# A nanobody against a Streptomyces recombinase domain

The target was a Streptomyces protein containing a resolvase/invertase-type recombinase catalytic domain, and the binder was a 116-residue nanobody.

Target sequence: MTNQELPLIYGYMRVPRSHTDEELLALERGLQRFAASEGYQYATTFQEFVPGCTGAFGALVAELTRVGGRHVVVPTIDHLALHPLLQVHMLAKLELDAGAEVFEVVES

Starting binder sequence: QLQLVESGGGLVQAGGSMRLSCAASGTFSINLMGWHRQAPGKQRELVAKIEGSTQTYDDSVKGRFTISRDNTKNTVYLQMNSLKVEDTAVYYCAAVPIGRTYKFYWGQGTQVTVSS

Structure prediction before any mutation:
């Protein structure tokens, strides 16, 4: 039985239409390495394959709400949305619905 | 922890004006502040935000509402003019401090009621 003392973190990423399997795995490994380096247990990755869609984001919010999760990691904030108002909306929804905060893998 | 305190809400007749204020306290540097509102039975919605020197507004309030910020006090204001009954909501101040994560901090909310 694994002794779980680390908080869970969930990944979210958009997958470009021309993404190779290799590139997708590299992005996901980046999220996993971030989780390990910051002391989180990586739970799973939610992936958005269709441009302009938020189906996977909705599933992420539902999962966080179901388990009481509070941590999300994205490669960059642009993976949530490219438009600044939509970025704010999605960040706010994660906090309001699930109490979750968002990390970027590359932090300045 | 970052604390946000709103003031200025209340009852106003349609066509009237109201100014909301929100002061942020704590040891954080804050880049993004804004106002959201929540009408009964609806989701909380962004009304206006200010990030650096850039103001952005929801289409439903453009031309009627003005967000401004006193950078020396970490205080944000929302001037609401030409109020409509549909502006009735609890208005929440929001802030995202500069830091390792994007975490929203919210005020307790202030009721704005616009009567016809």
């Amino acid at each position: 039985m694994t002794n779980q003392e680390l908080p869970l973190i969930y990944g979210y990423m958009r997958v470009p239409r021309s993404h190779t399997d290799e590139e997708l795995l590299a992005l996901e490994r980046g999220l996993q390495r971030f989780a390990a380096s910051e002391g989180y247990q990586y739970a799973t990755t939610f992936q958005e394959f269709v441009p302009g869609c938020t189906g996977a984001f909705g599933a992420l919010v539902a999962e966080l709400t179901r388990v009481g999760g509070r941590h999300v990691v994205v490669p960059t904030i642009d993976h949530l949305a490219l438009h600044p108002l939509l970025q704010v909306h999605m960040l706010a929804k994660l906090e309001l619905d699930a109490g979750a905060e968002v990390f970027e893998v590359v932090e300045s | 922890q970052l604390q946000l305190v709103e003031s200025g809400g209340g009852l106003v007749q349609a066509g009237g004006s109201m100014r909301l204020s929100c002061a942020a306290s704590g040891t954080f540097s804050i880049n993004l502040m804004g106002w959201h509102r929540q009408a009964p039975g609806k989701q909380r919605e962004l009304v206006a935000k200010i990030e650096g020197s850039t103001q952005t507004y929801d289409d439903s309030v453009k031309g009627r509402f003005t967000i401004s910020r006193d950078n020396t006090k970490n205080t944000v204001y929302l001037q609401m003019n030409s109020l409509k009954v549909e502006d009735t909501a609890v208005y929440y101040c929001a802030a995202v401090p500069i830091g390792r994560t994007y975490k929203f901090y919210w005020g307790q909310g202030t009721q704005v009621t616009v009567s016809s």

The site combined a largely hydrophobic helical surface (target I77, P84, L85, V88, L91, A92, E95 and L96) with a strand running from target E101 to E104, and also took in target E38. The binder met it with CDR3, CDR2 and the framework residues R44, L46 and W106. Numbering is sequential along each chain and follows no antibody scheme.

All structures and binding outcomes were estimated by computation, and none was measured. Each variant was made from, and compared with, the best design so far, called the incumbent.

## CDR3 along the target strand

T101L replaced a binder threonine that hydrogen-bonded to target E101 and lay against both E101 and F103. What followed for predicted binding was a large impairment. The variant could not be placed reliably on the target. Leucine is larger and has no hydroxyl, and either difference may have mattered.

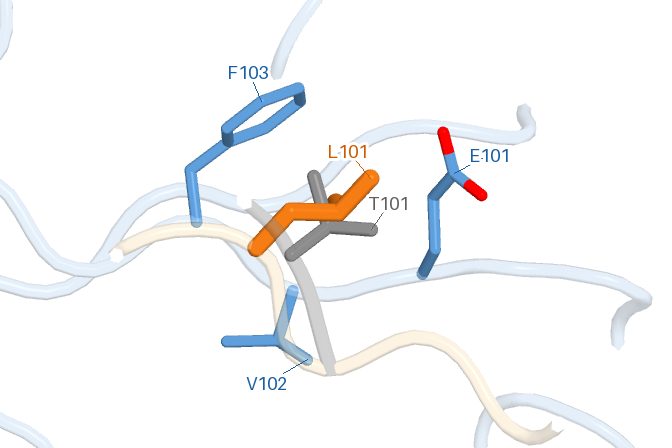
T101L beside target E101, V102 and F103, with the old side chain in gray, the new one in orange and target residues in blue. The close-ups each come from a single predicted structure, whose polar contacts are dashed; the text counts only contacts that most of the models share.

R100K exchanged the binder arginine that formed a salt bridge with target E38. Once lysine was in place, the binder was predicted to bind about as before, and the incumbent stayed. Lysine kept the bridge and added contact with target F103, to no evident benefit.

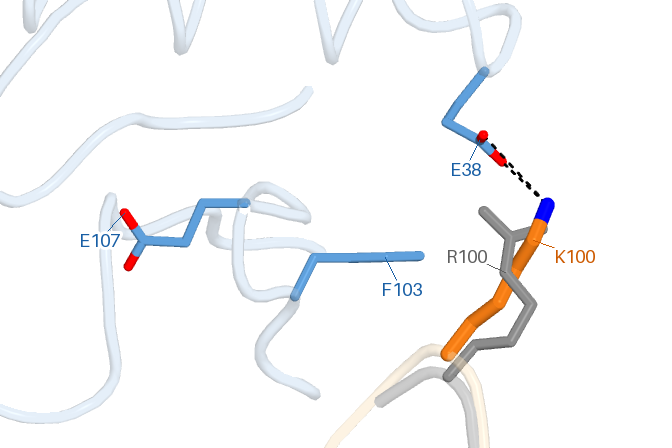
R100K with target E38, F103 and E107.

T101S removed a methyl group from the threonine beside target E101 and F103. Following this substitution, the binder was predicted to bind far more strongly, and the variant became the incumbent. Serine kept the same hydrogen bond and packing partners, so the contacts alone did not explain the gain. A smaller side chain may have let the loop settle more comfortably against the strand.

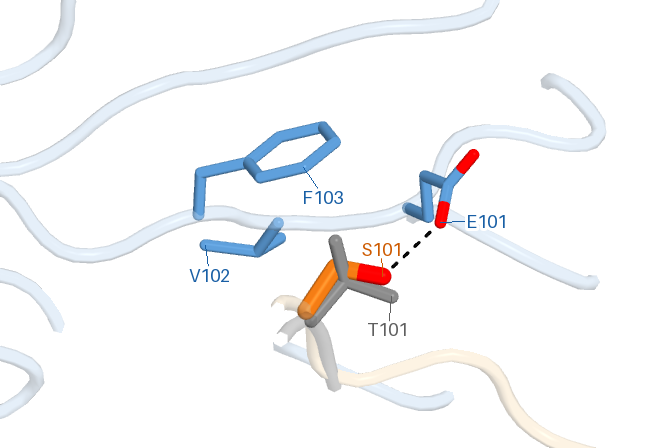
T101S with target E101, V102 and F103.

## CDR1 and CDR3 across helix and strand

L32W enlarged a CDR1 leucine that only grazed target V88. Its computed effect on binding was a probable wash, and it was not kept. Tryptophan rested against V88, but binder K49 lost its contact with target P84, so one change may have offset the other.

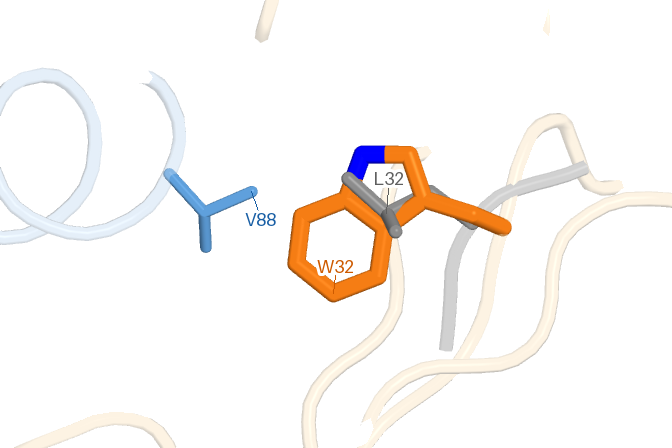
L32W with target V88.

F104G removed the binder ring that sat among target V88, L91, A92 and E95. The predicted verdict on binding was much worse, and no dependable model of the complex emerged. Glycine probably left this hydrophobic patch uncovered while making CDR3 more flexible.

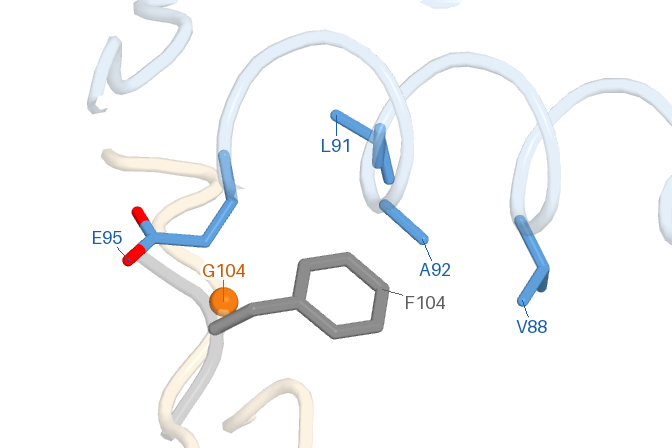
F104G with target V88, L91, A92 and E95.

Y102R replaced a binder tyrosine that contacted target I77, L91, V102 and E104, with a hydrogen bond to E104 and another between its backbone and that of V102. Predicted binding went down sharply, and the binding geometry became uncertain. A flexible, charged arginine was presumably a poor substitute for an aromatic ring among those nonpolar side chains.

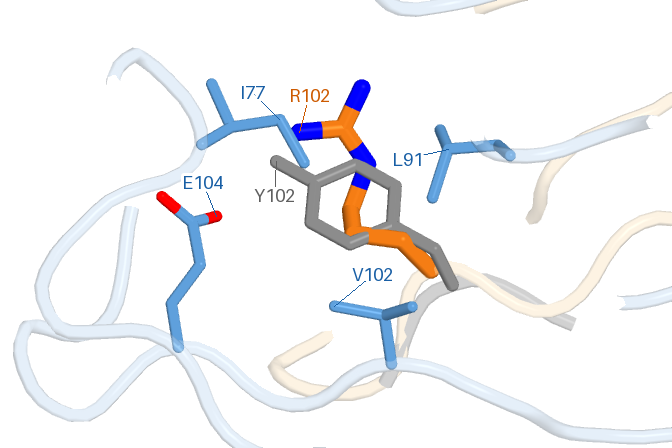
Y102R with target I77, L91, V102 and E104.

The binder was next changed by S101R, at the serine that hydrogen-bonded to target E101 and touched F103. A severe impairment of predicted binding followed, with no trustworthy placement on the target. Although arginine can pair with glutamate, its bulk seems to have counted for more, as leucine's may have.

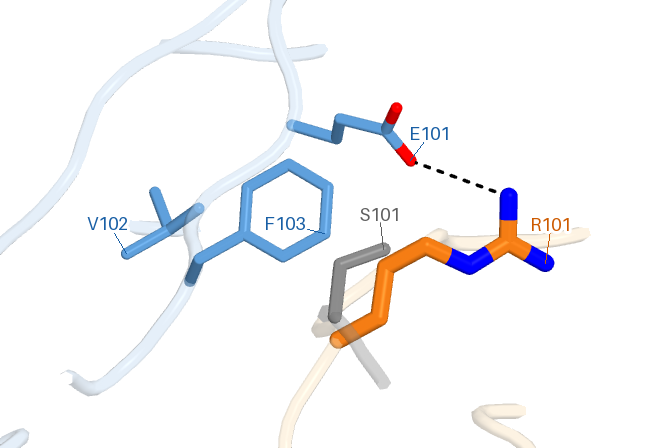
S101R with target E101, V102 and F103.

F104N put a small amide in place of the ring covering target V88, L91, A92 and E95. With this substitution, the binder was expected to hold the target far more loosely, and the T101S design remained the incumbent. The new contacts could not be assigned reliably. Taken with the glycine result, this suggested that the position needed substantial nonpolar bulk.

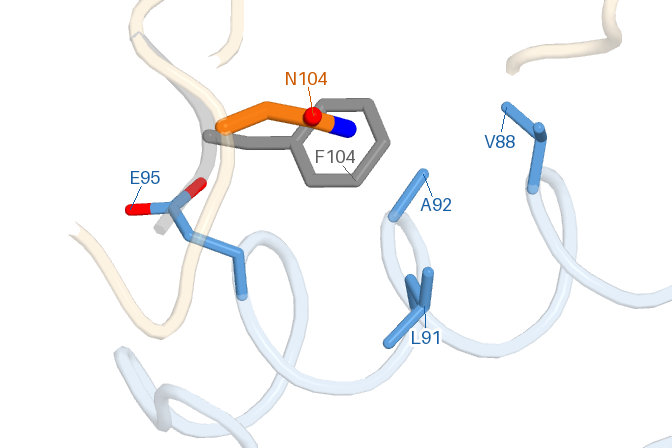
F104N laid onto the earlier design's pose, with target V88, L91, A92 and E95.

## CDR2 at the helical surface

T56D introduced a negative charge where binder T56 leaned on target L85. Following the change, the modelled binder bound more strongly, and this variant became the incumbent. Aspartate still touched L85, while binder K103 lost its packing against target E101. No new salt bridge or hydrogen bond appeared, leaving the improvement unexplained by the contacts.

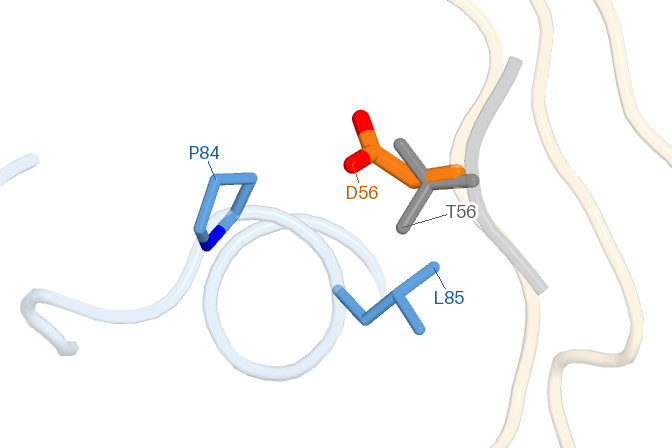
T56D with target P84 and L85.

D56Y replaced that aspartate beside target L85 with an aromatic residue. The computed result was a probable impairment, and a large one. Tyrosine still reached L85, and binder K103 regained contact with target E101, so no lost contact accounted for it. The rigid ring may have been hard to accommodate.

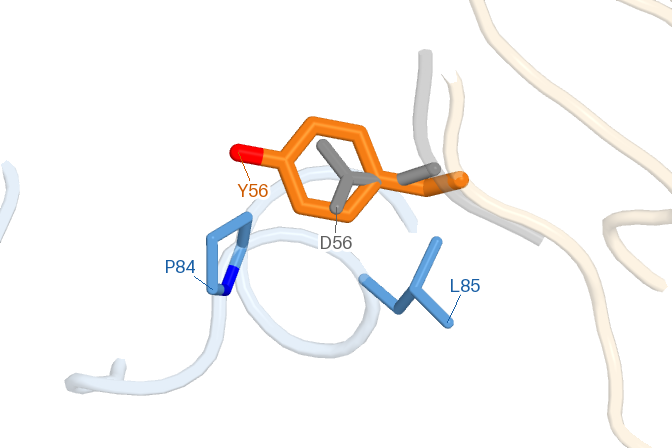
D56Y with target P84 and L85.

D56M exchanged the same aspartate on target L85 for a flexible, nonpolar side chain. The verdict on predicted binding was steady, and aspartate was retained. Methionine touched target P84 and L85, while binder K49 gained contact with target L85 and binder K103 with target E101. Since a neutral residue did about as well, negative charge was apparently not essential here.

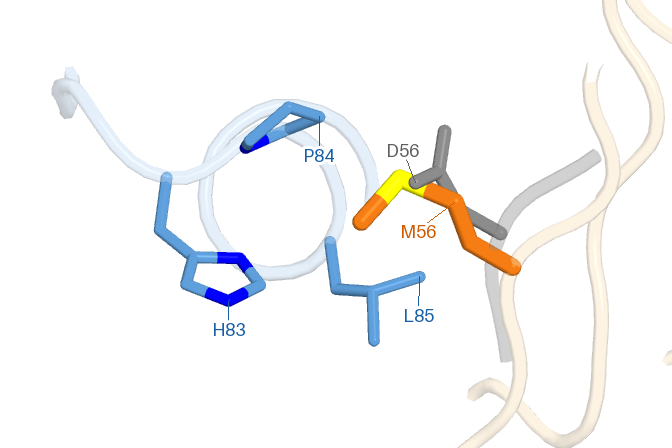
D56M with target H83, P84 and L85.

K49V shortened a binder lysine that stretched across target P84 and V88. Predicted binding went down, and the variant was set aside. Valine kept only the V88 contact, which suggested that lysine's reach was useful: its long hydrocarbon stem can serve as a packing surface.

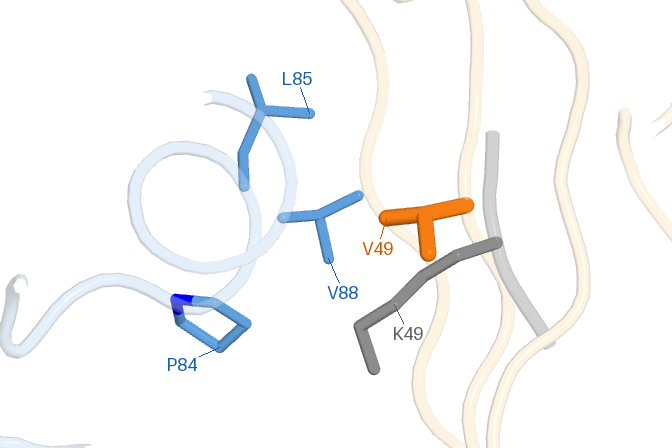
K49V with target P84, L85 and V88.

## Flanking positions in CDR3 and CDR2

R100P changed the binder at the arginine paired with target E38. No net effect on predicted binding followed, and arginine stayed. Proline gave up the salt bridge and only brushed target F103, while binder K103 gained contact with target E101. Together with the lysine variant, this implied a tolerant position whose salt bridge contributed little overall.

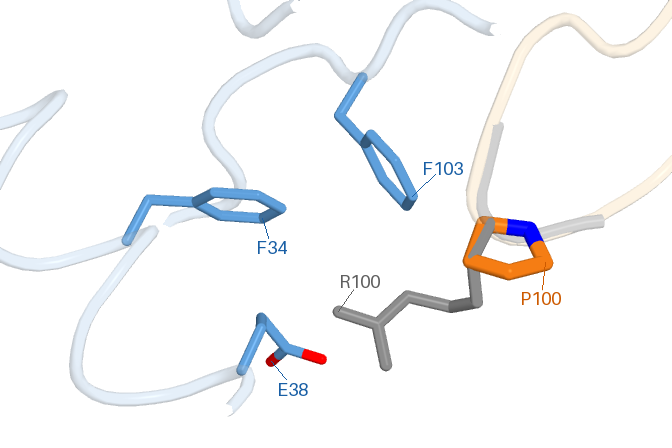
R100P with target F34, E38 and F103.

D58F replaced a CDR2 aspartate that scarcely reached target L85. With phenylalanine installed, the binder was predicted to bind much as before, and the substitution was dropped. The ring made equally marginal contact, so its added hydrophobic surface probably found little to cover.

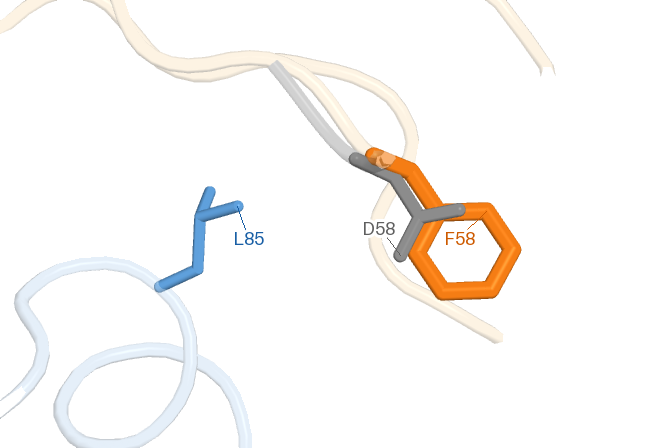
D58F with target L85.

Y57L altered the neighbouring binder tyrosine, also at the fringe of target L85. Following this substitution, the modelled binder bound about as strongly as the incumbent, which was retained. Leucine likewise only skimmed L85, consistent with a peripheral position.

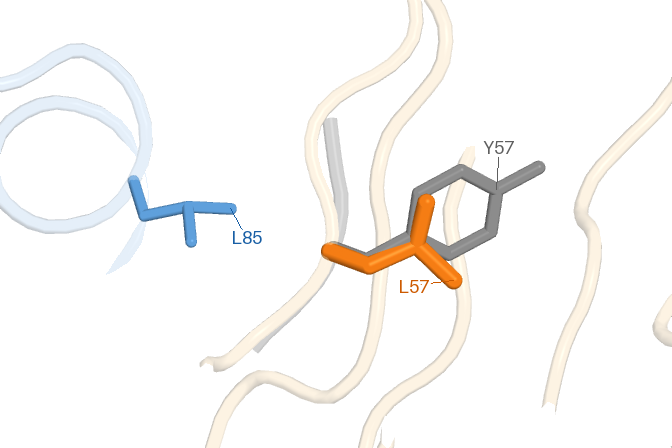
Y57L with target L85.

## The CDR3 contact segment

F104M substituted methionine for the binder phenylalanine lying on target V88, L91, A92 and E95. The computed effect on binding was a probable improvement, and the variant became the incumbent. Methionine lost V88 but kept the other partners, and binder K103 recovered a salt bridge with target E95 and packing against target E101. Unlike glycine or asparagine, methionine preserved nonpolar bulk, and its flexibility may have helped the adjacent lysine into position.

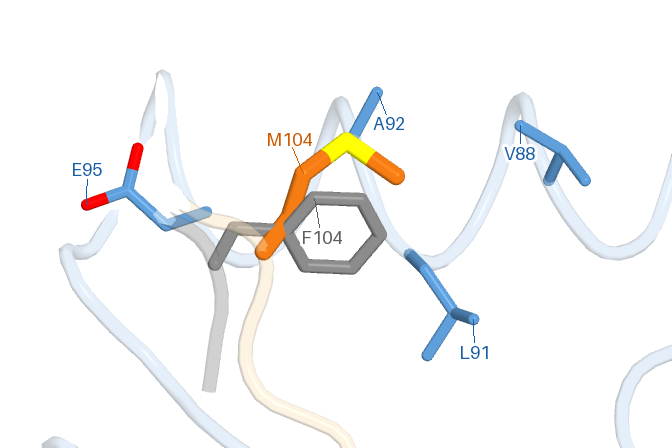
F104M with target V88, L91, A92 and E95.

S101I placed a branched hydrocarbon where binder S101 hydrogen-bonded to target E101 and lay against F103. The predicted verdict on binding was worse, so serine stayed. Isoleucine touched both residues but lost the hydrogen bond, and a new backbone hydrogen bond between binder R100 and target E104 apparently did not compensate. The result again pointed to a preference for a small, polar side chain.

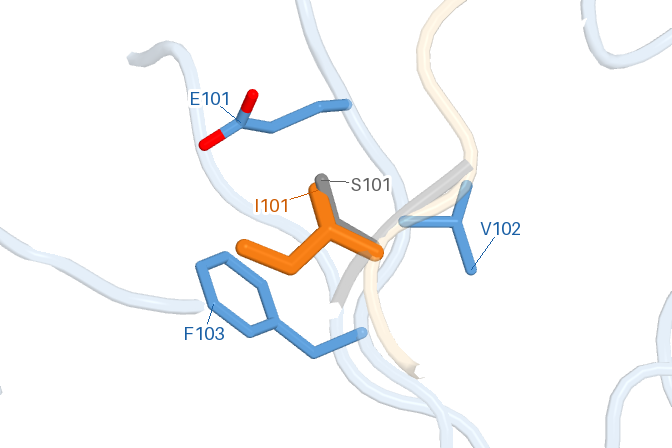
S101I with target E101, V102 and F103.

## The interface as a whole

The best design overall carried T56D+T101S+F104M. It was predicted to bind far better than the starting binder, and its interface was modelled with confidence.

Final binder sequence: QLQLVESGGGLVQAGGSMRLSCAASGTFSINLMGWHRQAPGKQRELVAKIEGSTQDYDDSVKGRFTISRDNTKNTVYLQMNSLKVEDTAVYYCAAVPIGRSYKMYWGQGTQVTVSS

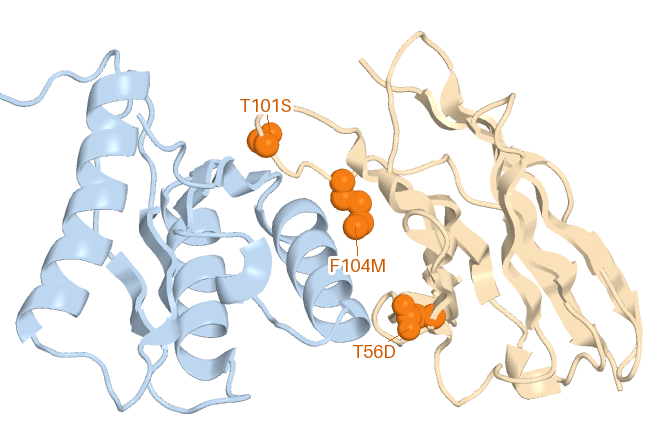
The whole final complex, with the target in pale blue, the binder in pale orange and the side chains changed by T56D+T101S+F104M as orange spheres.

The predictions favored a binder whose CDR3 engaged both the target's strand and its helical surface. Binder position 101 did best with serine, small and able to hydrogen-bond to target E101. Tyrosine at binder position 102 combined hydrophobic packing with hydrogen bonds to the strand. Binder position 104 called for a sizeable nonpolar side chain over target L91 and A92, with methionine ahead of phenylalanine. Binder K103, R44, L46 and W106 also made contacts, but were never varied.

In CDR2, the predictions favored the long lysine at position 49 and either aspartate or methionine at position 56. Binder positions 32, 57, 58 and 100 were indifferent to the substitutions tried. The choices to avoid in the binder, on this computed evidence, were leucine, isoleucine or arginine at 101, arginine at 102, glycine or asparagine at 104, tyrosine at 56 and valine at 49.